Student: A glutamate on one of the target's helices sits right against the antibody's heavy-chain loops. What surrounds it? The target is a glutaredoxin domain-containing protein, and the binder is an Fv.

Target: MVEIIMFTGDTCGKCKGAKFNLGNLPPEAKEKLNLIERNVDQDPMAKRILTEKMGLNTLPTFVIDGNYDKPLIGFEENMGKIMEVLGL

Starting design: VH: QVHLVQSGSELKKPGASVKVSCKASGYTFTSSPIKWVRQAPGQGLEWMGWISRYSGKPAYAQGFTGRFVFSLDTSVDTAFLEISSLKTEDTGIYYCATDEKEYDSSGYYNSLPPSVWGRGTLVTVSS VL: QSVLTQPPSASGTPGQSVNISCSGSSSNIFIRFVYWYQQLPGTAPKLLIYRDNKRPSGVPDRFSGSKSDTSASLAISGLRSEDEADYYCATYDPSLSGVLFGGGTKLTVL

Backbone model:
Amino acid sequence: MVEIIMFTGDTCGKCKGAKFNLGNLPPEAKEKLNLIERNVDQDPMAKRILTEKMGLNTLPTFVIDGNYDKPLIGFEENMGKIMEVLGL
Amino acid sequence: QVHLVQSGSELKKPGASVKVSCKASGYTFTSSPIKWVRQAPGQGLEWMGWISRYSGKPAYAQGFTGRFVFSLDTSVDTAFLEISSLKTEDTGIYYCATDEKEYDSSGYYNSLPPSVWGRGTLVTVSS
Amino acid sequence: QSVLTQPPSASGTPGQSVNISCSGSSSNIFIRFVYWYQQLPGTAPKLLIYRDNKRPSGVPDRFSGSKSDTSASLAISGLRSEDEADYYCATYDPSLSGVLFGGGTKLTVL
Repeated sequence: MVEIIMFTGDTCGKCKGAKFNLGNLPPEAKEKLNLIERNVDQDPMAKRILTEKMGLNTLPTFVIDGNYDKPLIGFEENMGKIMEVLGL
Repeated sequence: QVHLVQSGSELKKPGASVKVSCKASGYTFTSSPIKWVRQAPGQGLEWMGWISRYSGKPAYAQGFTGRFVFSLDTSVDTAFLEISSLKTEDTGIYYCATDEKEYDSSGYYNSLPPSVWGRGTLVTVSS
Repeated sequence: QSVLTQPPSASGTPGQSVNISCSGSSSNIFIRFVYWYQQLPGTAPKLLIYRDNKRPSGVPDRFSGSKSDTSASLAISGLRSEDEADYYCATYDPSLSGVLFGGGTKLTVL
């Protein structure tokens, strides 16, 4: 099982596109995926994690398996890596 | 709604084997694996691991990589836990669990830790 | 090793409020969602709180969750005798490929 934390925001159009693509993954890939959305506009802890722990302000940003030292900034930029981790 | 129906209680002697079943039934669309949790008498919940419903590949928590075997029969949507060479310390309640999906516009939501639990199977190992 | 520490017991009287603590670290509590399970005597665990502070359908609003950087709390207001149960906090822990449970808290309603 792969944990992917996706940091999002209320007005993030690219976040909506990322959620749509991840929601349309094949069932076998979705079974491996523990997708956790953290909306920085609705969750002050998520905002603190993104800005204080990671030093970022870009959305969407992804963290795979708790590796906060190597965030993936942007969905389109990292779609290949995300799919590779899910065995696609 | 997903329902997990577990097999009945078992009374075993040390050195025997046991096979607990967990049948998923009811209306469901789920991508979540079948998860196994142990509870020894008077003790807390202990994660054992999980099995993929699509590949049948198990993953075991540390301490459960030996005598514990997860398996799946996809033709009847049933997961199994087999414990070999039973010891008295294997006495406890064995739960299967999974996630219930909440659908949004994308048709996907994965909730962990598990939201749907079987009633548990009591395994008693005594000489 | 990651550990979630709960008091072994808690108590209250009907109509009062109690809090059940779940102590961890910034590596589990701060960055991960906390879940709470209720286990009534002789029954399977029931998901009570998910994603820190959200209630599944059918869970009364007198149950609430909160957290800080290193600890989480389950608050139960308007205690009832039916709330007498074991309560477990939990997080998903990828290093375990699964769930890290707290040790559990037995709540007695006097």

Tutor: That is Glu31. The heavy chain also reaches Met1 and Lys30, while the light chain meets Ile36, Arg38 and a helix carrying Met45 and Ile49. All structures and binding effects here are computed, with no experimental measurements. Numbering is sequential along each chain; H: and L: mark heavy and light residues, and unprefixed residues are the target's. The parent is the best design so far.

Student: What do H:Tyr54Pro and L:Phe30Glu do in the first round?

Tutor: Predicted binding is much weaker, with no reliable pose. In the parent, H:Tyr54 lies against Pro27 and Glu28 and hydrogen-bonds to Glu31 through its backbone, which proline, lacking an amide hydrogen, may prevent. Glutamate also puts a charge where L:Phe30 covers Met45, Arg48 and Ile49. Either could be responsible.

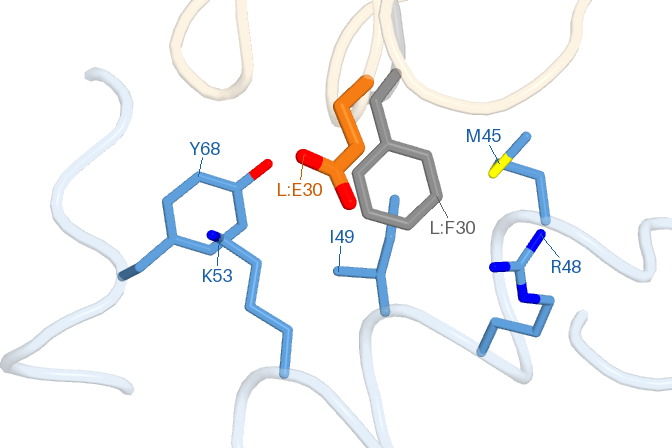
L:Phe30Glu near Met45, Arg48 and Ile49, with the old side chain gray, the new one orange and target residues blue. In every panel, a dashed line is a polar contact in that particular model; only those that persist from model to model count as bonds in the text.

Student: And H:Ser106Thr with L:Phe30Tyr?

Tutor: They are predicted to be tolerated, without improving on the parent. Threonine settles against Lys19, which serine only grazes, while tyrosine has a looser hold on Met45, Arg48 and Ile49.

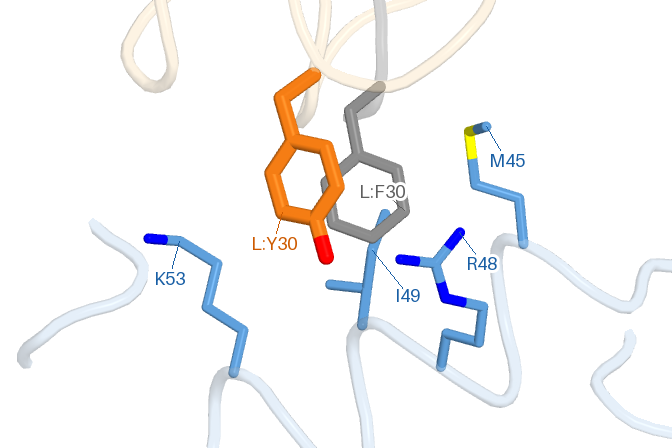
L:Phe30Tyr beside Met45, Arg48 and Ile49.

Student: What about H:Pro33Glu, H:Ser52Arg and L:Tyr92Asn?

Tutor: Predicted affinity is about the same, though the pose shifts. H:Glu33 gives up most of proline's contact with Met1 and Glu31, and H:Arg52 rests on Met1 instead of bonding to Glu31. L:Asn92 trades packing on Glu3 for a hydrogen bond, perhaps compensating.

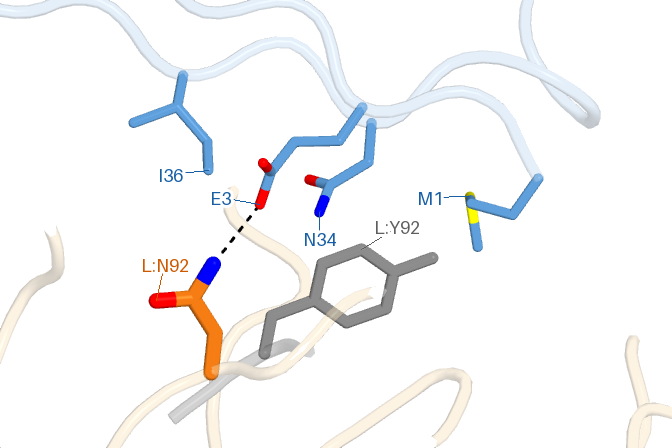
L:Tyr92Asn with Glu3, Met1 and Asn34.

Student: Next come H:Ser106Met, H:Asn110Trp and L:Arg32Tyr.

Tutor: That is a large predicted loss, and the complex cannot be modelled with confidence. Tyrosine cannot keep L:Arg32's salt bridge to Glu3, and tryptophan may crowd the spot where H:Asn110 brushes Leu33 through Leu35.

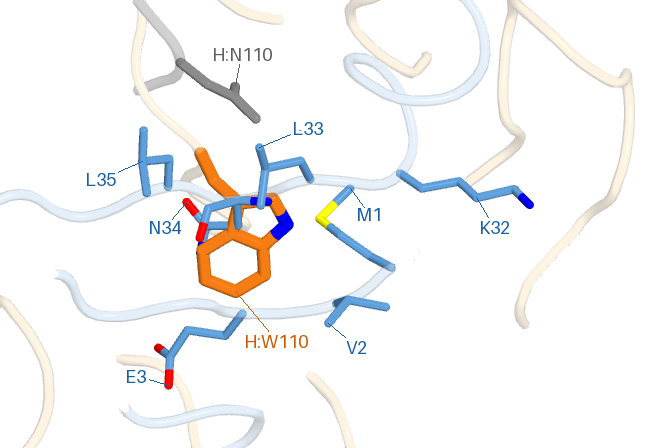
H:Asn110Trp laid onto the parent's pose near Leu33, Asn34 and Leu35.

Student: How do L:Phe30Ala, L:Ile31Val and L:Tyr92Asp fare?

Tutor: They are predicted to be very damaging, and no dependable pose emerges. The first two shrink side chains that cover the helix around Ile49, while aspartate would bring a negative charge toward Glu3. Lost packing and repulsion are both plausible causes.

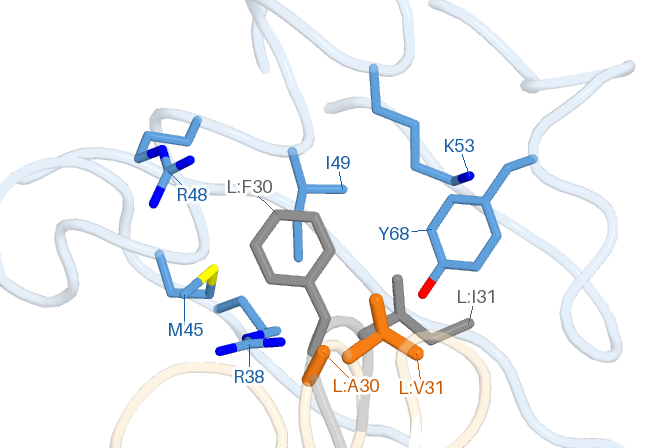
L:Ile31Val and L:Phe30Ala facing Met45, Ile49 and Tyr68.

Student: What happens with H:Ser32Thr and H:Ser106Thr?

Tutor: Predicted binding is essentially unchanged. H:Thr32 just reaches Glu31, and H:Thr106 now leans on Lys16. These peripheral contacts seem to add little, and the starting design remains the parent.

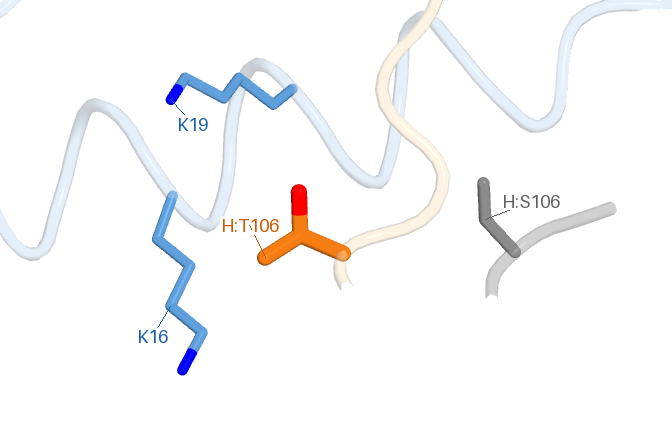
H:Ser106Thr near Lys16 and Lys19, with the parent laid onto the new pose.

Student: And H:Tyr108Phe, H:Ser111Arg and L:Arg32Pro?

Tutor: They are expected to reduce affinity sharply, leaving the pose uncertain. The parent's H:Tyr108 bonds to the backbone of Lys30 and Leu33, presumably through the hydroxyl that phenylalanine lacks. But the Glu3 salt bridge also goes, and a long arginine replaces a serine with no steady contact, so the blame cannot be assigned.

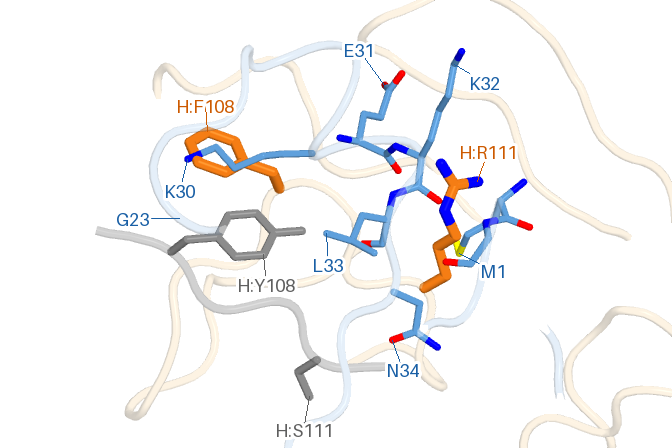
H:Tyr108Phe and H:Ser111Arg laid onto the parent's pose near Lys30, Leu33 and Asn34.

Student: What do H:Leu112Phe and L:Ser97Lys change?

Tutor: They are predicted to be neutral. Phenylalanine keeps leucine's contact with Met1 but drops Asn34, and L:Pro94 picks up Glu3. Neither residue at L:97 engages the target steadily.

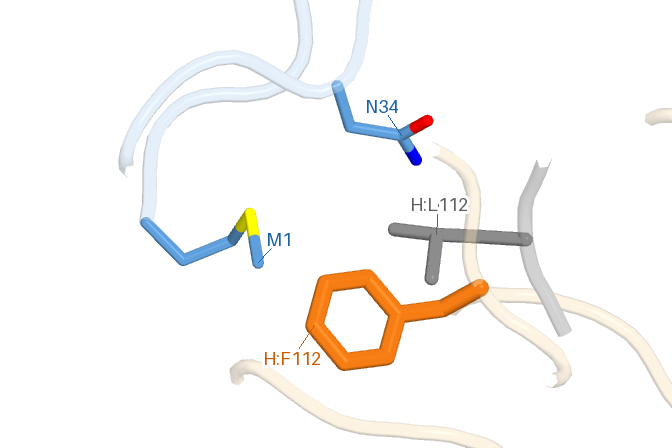
H:Leu112Phe beside Met1 and Asn34.

Student: What about H:Pro33Gly with H:Ser111Thr?

Tutor: Predicted binding is much stronger, and this becomes the parent. Glycine exchanges proline's packing for a backbone hydrogen bond to Glu31, probably using its freed amide. H:Thr111, where serine had no steady contact, bonds to the backbone of Leu33 and Leu35, packs against Asn34 and pairs main chain to main chain with Leu35. H:Lys35 also reaches Met1, while L:Ile31 loses its bond to Arg38. The heavy loop appears to latch onto an exposed strand edge, though the two mutations share the credit.

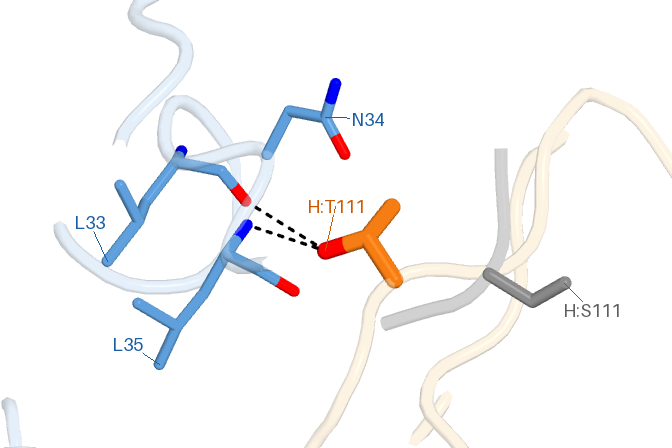
H:Ser111Thr alongside Leu33, Asn34 and Leu35.

Student: From that parent, what do L:Ile31Leu, L:Phe33Val and L:Ser97Lys do?

Tutor: They are predicted to be advantageous, and all are carried forward. Leucine keeps the contacts with Lys53 and Tyr68 and adds Ile49, perhaps fitting that patch better. Valine holds Ile36 but releases Arg38, and L:Arg51 joins it on Ile36. L:Lys97 loses the bond that serine makes to Met1's backbone in the parent, so its value is unclear.

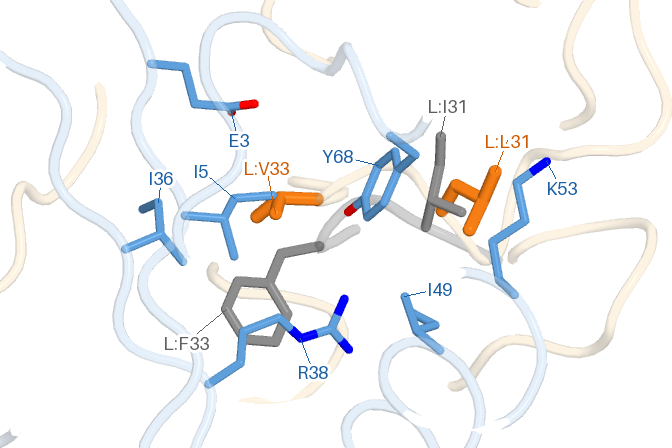
L:Ile31Leu and L:Phe33Val among Ile36, Arg38, Ile49 and Tyr68.

Student: Then H:Tyr109Leu and L:Val33Asn?

Tutor: Predicted affinity is far lower. H:Tyr109 spans Gly23 and Lys30, whereas leucine reaches only Lys30. Asparagine still touches Ile36, but a polar amide probably suits that hydrophobic neighbour poorly. Contacts with Met1, Lys32 and Lys53 also lapse elsewhere.

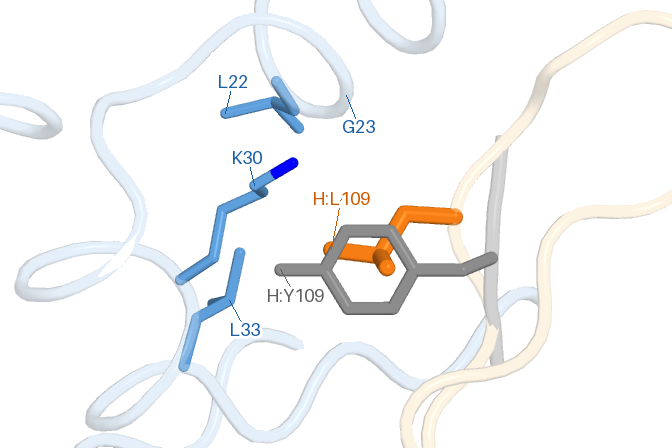
H:Tyr109Leu near Gly23 and Lys30.

Student: How about H:Tyr108Phe together with H:Tyr109Phe?

Tutor: The pair is expected to enhance affinity and gives the new parent. By now H:Tyr108 lies on Met6, Lys19, Leu35 and Glu37, without its original hydrogen bonds. Phenylalanine keeps those neighbours and adds Leu22, while H:Phe109 retains Gly23 and Lys30 and gains Leu35. Rings without hydroxyls may sit more easily on this largely nonpolar surface. H:Tyr108Phe also appears in an earlier predicted loss, so its companions and surroundings seem to matter.

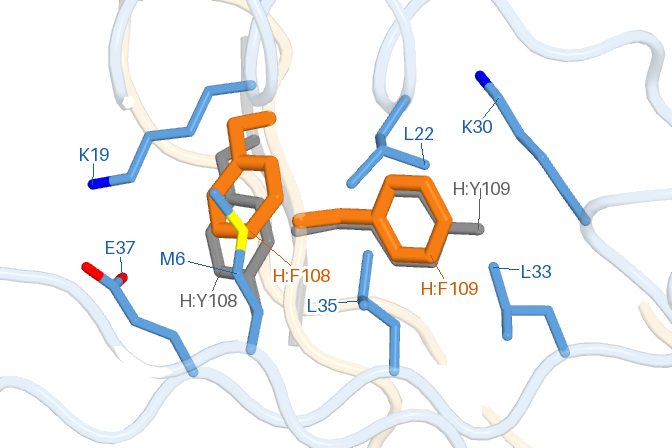
H:Tyr108Phe and H:Tyr109Phe with Met6, Leu22, Lys30 and Leu35.

Student: What follows from H:Tyr54Gly, H:Phe108Tyr and H:Thr111Ser?

Tutor: A predicted loss. Glycine abandons the ring's packing on Pro27 and Glu28 and scarcely meets Glu31, which may be the main cost. H:Tyr108 has the same neighbours as phenylalanine, and H:Ser111 preserves the strand hydrogen bonds, so those evidently do not require threonine's methyl group.

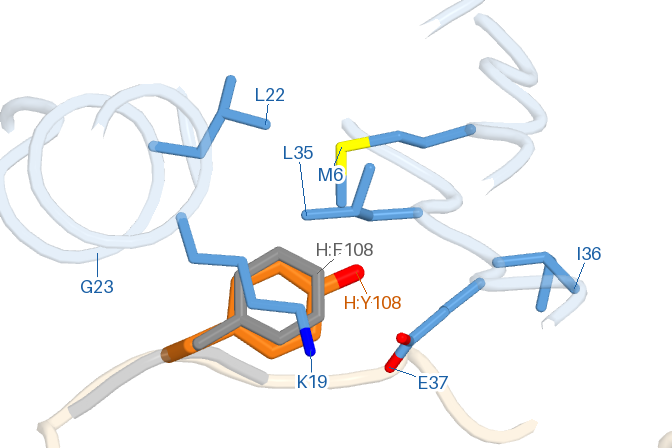
H:Phe108Tyr among Met6, Lys19, Leu22, Leu35 and Glu37.

Student: And H:Ser32Gly, H:Asp99Trp and L:Leu31Gln?

Tutor: Predicted binding is far weaker, with no trustworthy pose. Glutamine puts a polar group where leucine nestles against Ile49, Lys53 and Tyr68. H:Ser32 and H:Asp99 only skim Glu31 and Met1 respectively, but glycine's flexibility or tryptophan's bulk could disturb their loops.

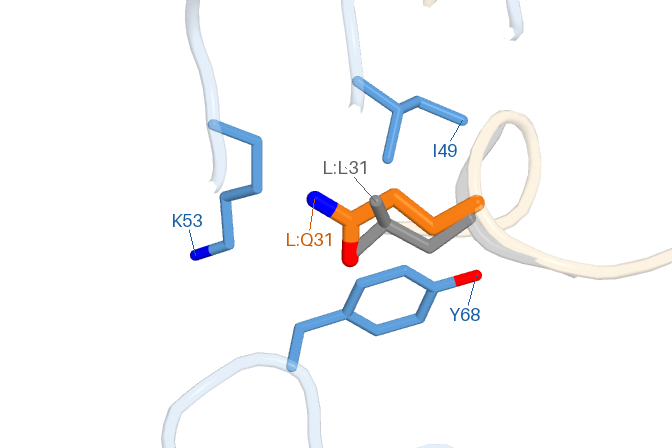
L:Leu31Gln laid onto the parent's pose beside Ile49, Lys53 and Tyr68.

Student: What do H:Arg53Thr and H:Asn110Gln do?

Tutor: Predicted affinity stays about level, so the parent stands. Threonine keeps the backbone bond to Glu31 and adds a side-chain one, and glutamine keeps the bond to Glu37's backbone with extra packing. L:Arg51 loses its own bond to Glu37, possibly offsetting these.

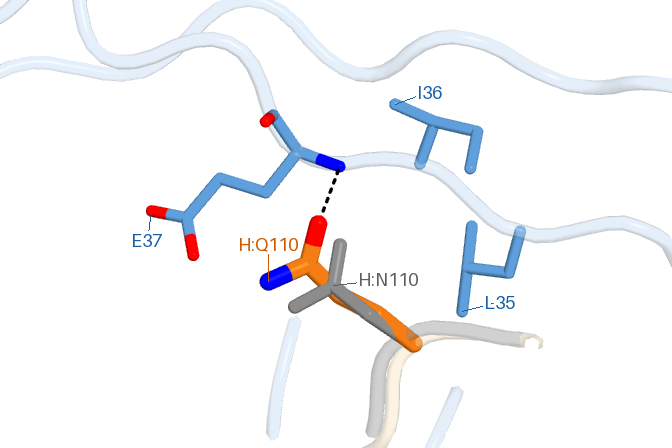
H:Asn110Gln next to Ile36 and Glu37.

Student: Which design comes out best overall?

Tutor: The one carrying H:Pro33Gly, H:Tyr108Phe, H:Tyr109Phe, H:Ser111Thr, L:Ile31Leu, L:Phe33Val and L:Ser97Lys. Its modelled interface is confident, and its predicted binding is much stronger than the starting design's.

Final design: VH: QVHLVQSGSELKKPGASVKVSCKASGYTFTSSGIKWVRQAPGQGLEWMGWISRYSGKPAYAQGFTGRFVFSLDTSVDTAFLEISSLKTEDTGIYYCATDEKEYDSSGFFNTLPPSVWGRGTLVTVSS VL: QSVLTQPPSASGTPGQSVNISCSGSSSNIFLRVVYWYQQLPGTAPKLLIYRDNKRPSGVPDRFSGSKSDTSASLAISGLRSEDEADYYCATYDPSLKGVLFGGGTKLTVL

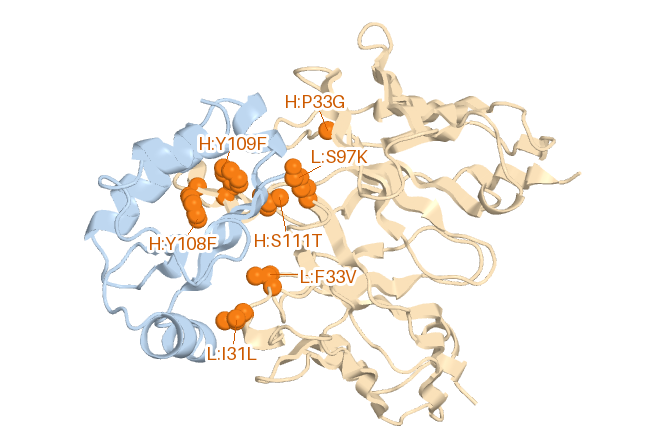
The final complex, with the target pale blue, the binder pale orange and side chains that differ from the start as orange spheres.

Student: So what does this target want from a binder?

Tutor: The predictions favor hydrogen bonds to Glu31, from H:Ser52 and the backbones of H:Gly33 and H:Arg53, and a small hydroxyl-bearing residue at H:111 against the strand edge at Leu33 and Leu35. They favor aromatic rings too: phenylalanines at H:108 and H:109 around Leu22, Lys30 and Leu35, tyrosine at H:54 over Pro27, and a ring at L:30 on Met45 and Ile49. Leucine at L:31 suits Ile49 and Tyr68, and valine at L:33 suits Ile36. Met1 stays covered, and L:Asp52 and L:Asp69 form salt bridges with Arg38 and Arg48.

The predictions argue against removing those rings, putting polar side chains on the hydrophobic light-chain contacts, or adding bulk at H:110 and H:111. Since every round combines mutations, these preferences remain inferences about each single position.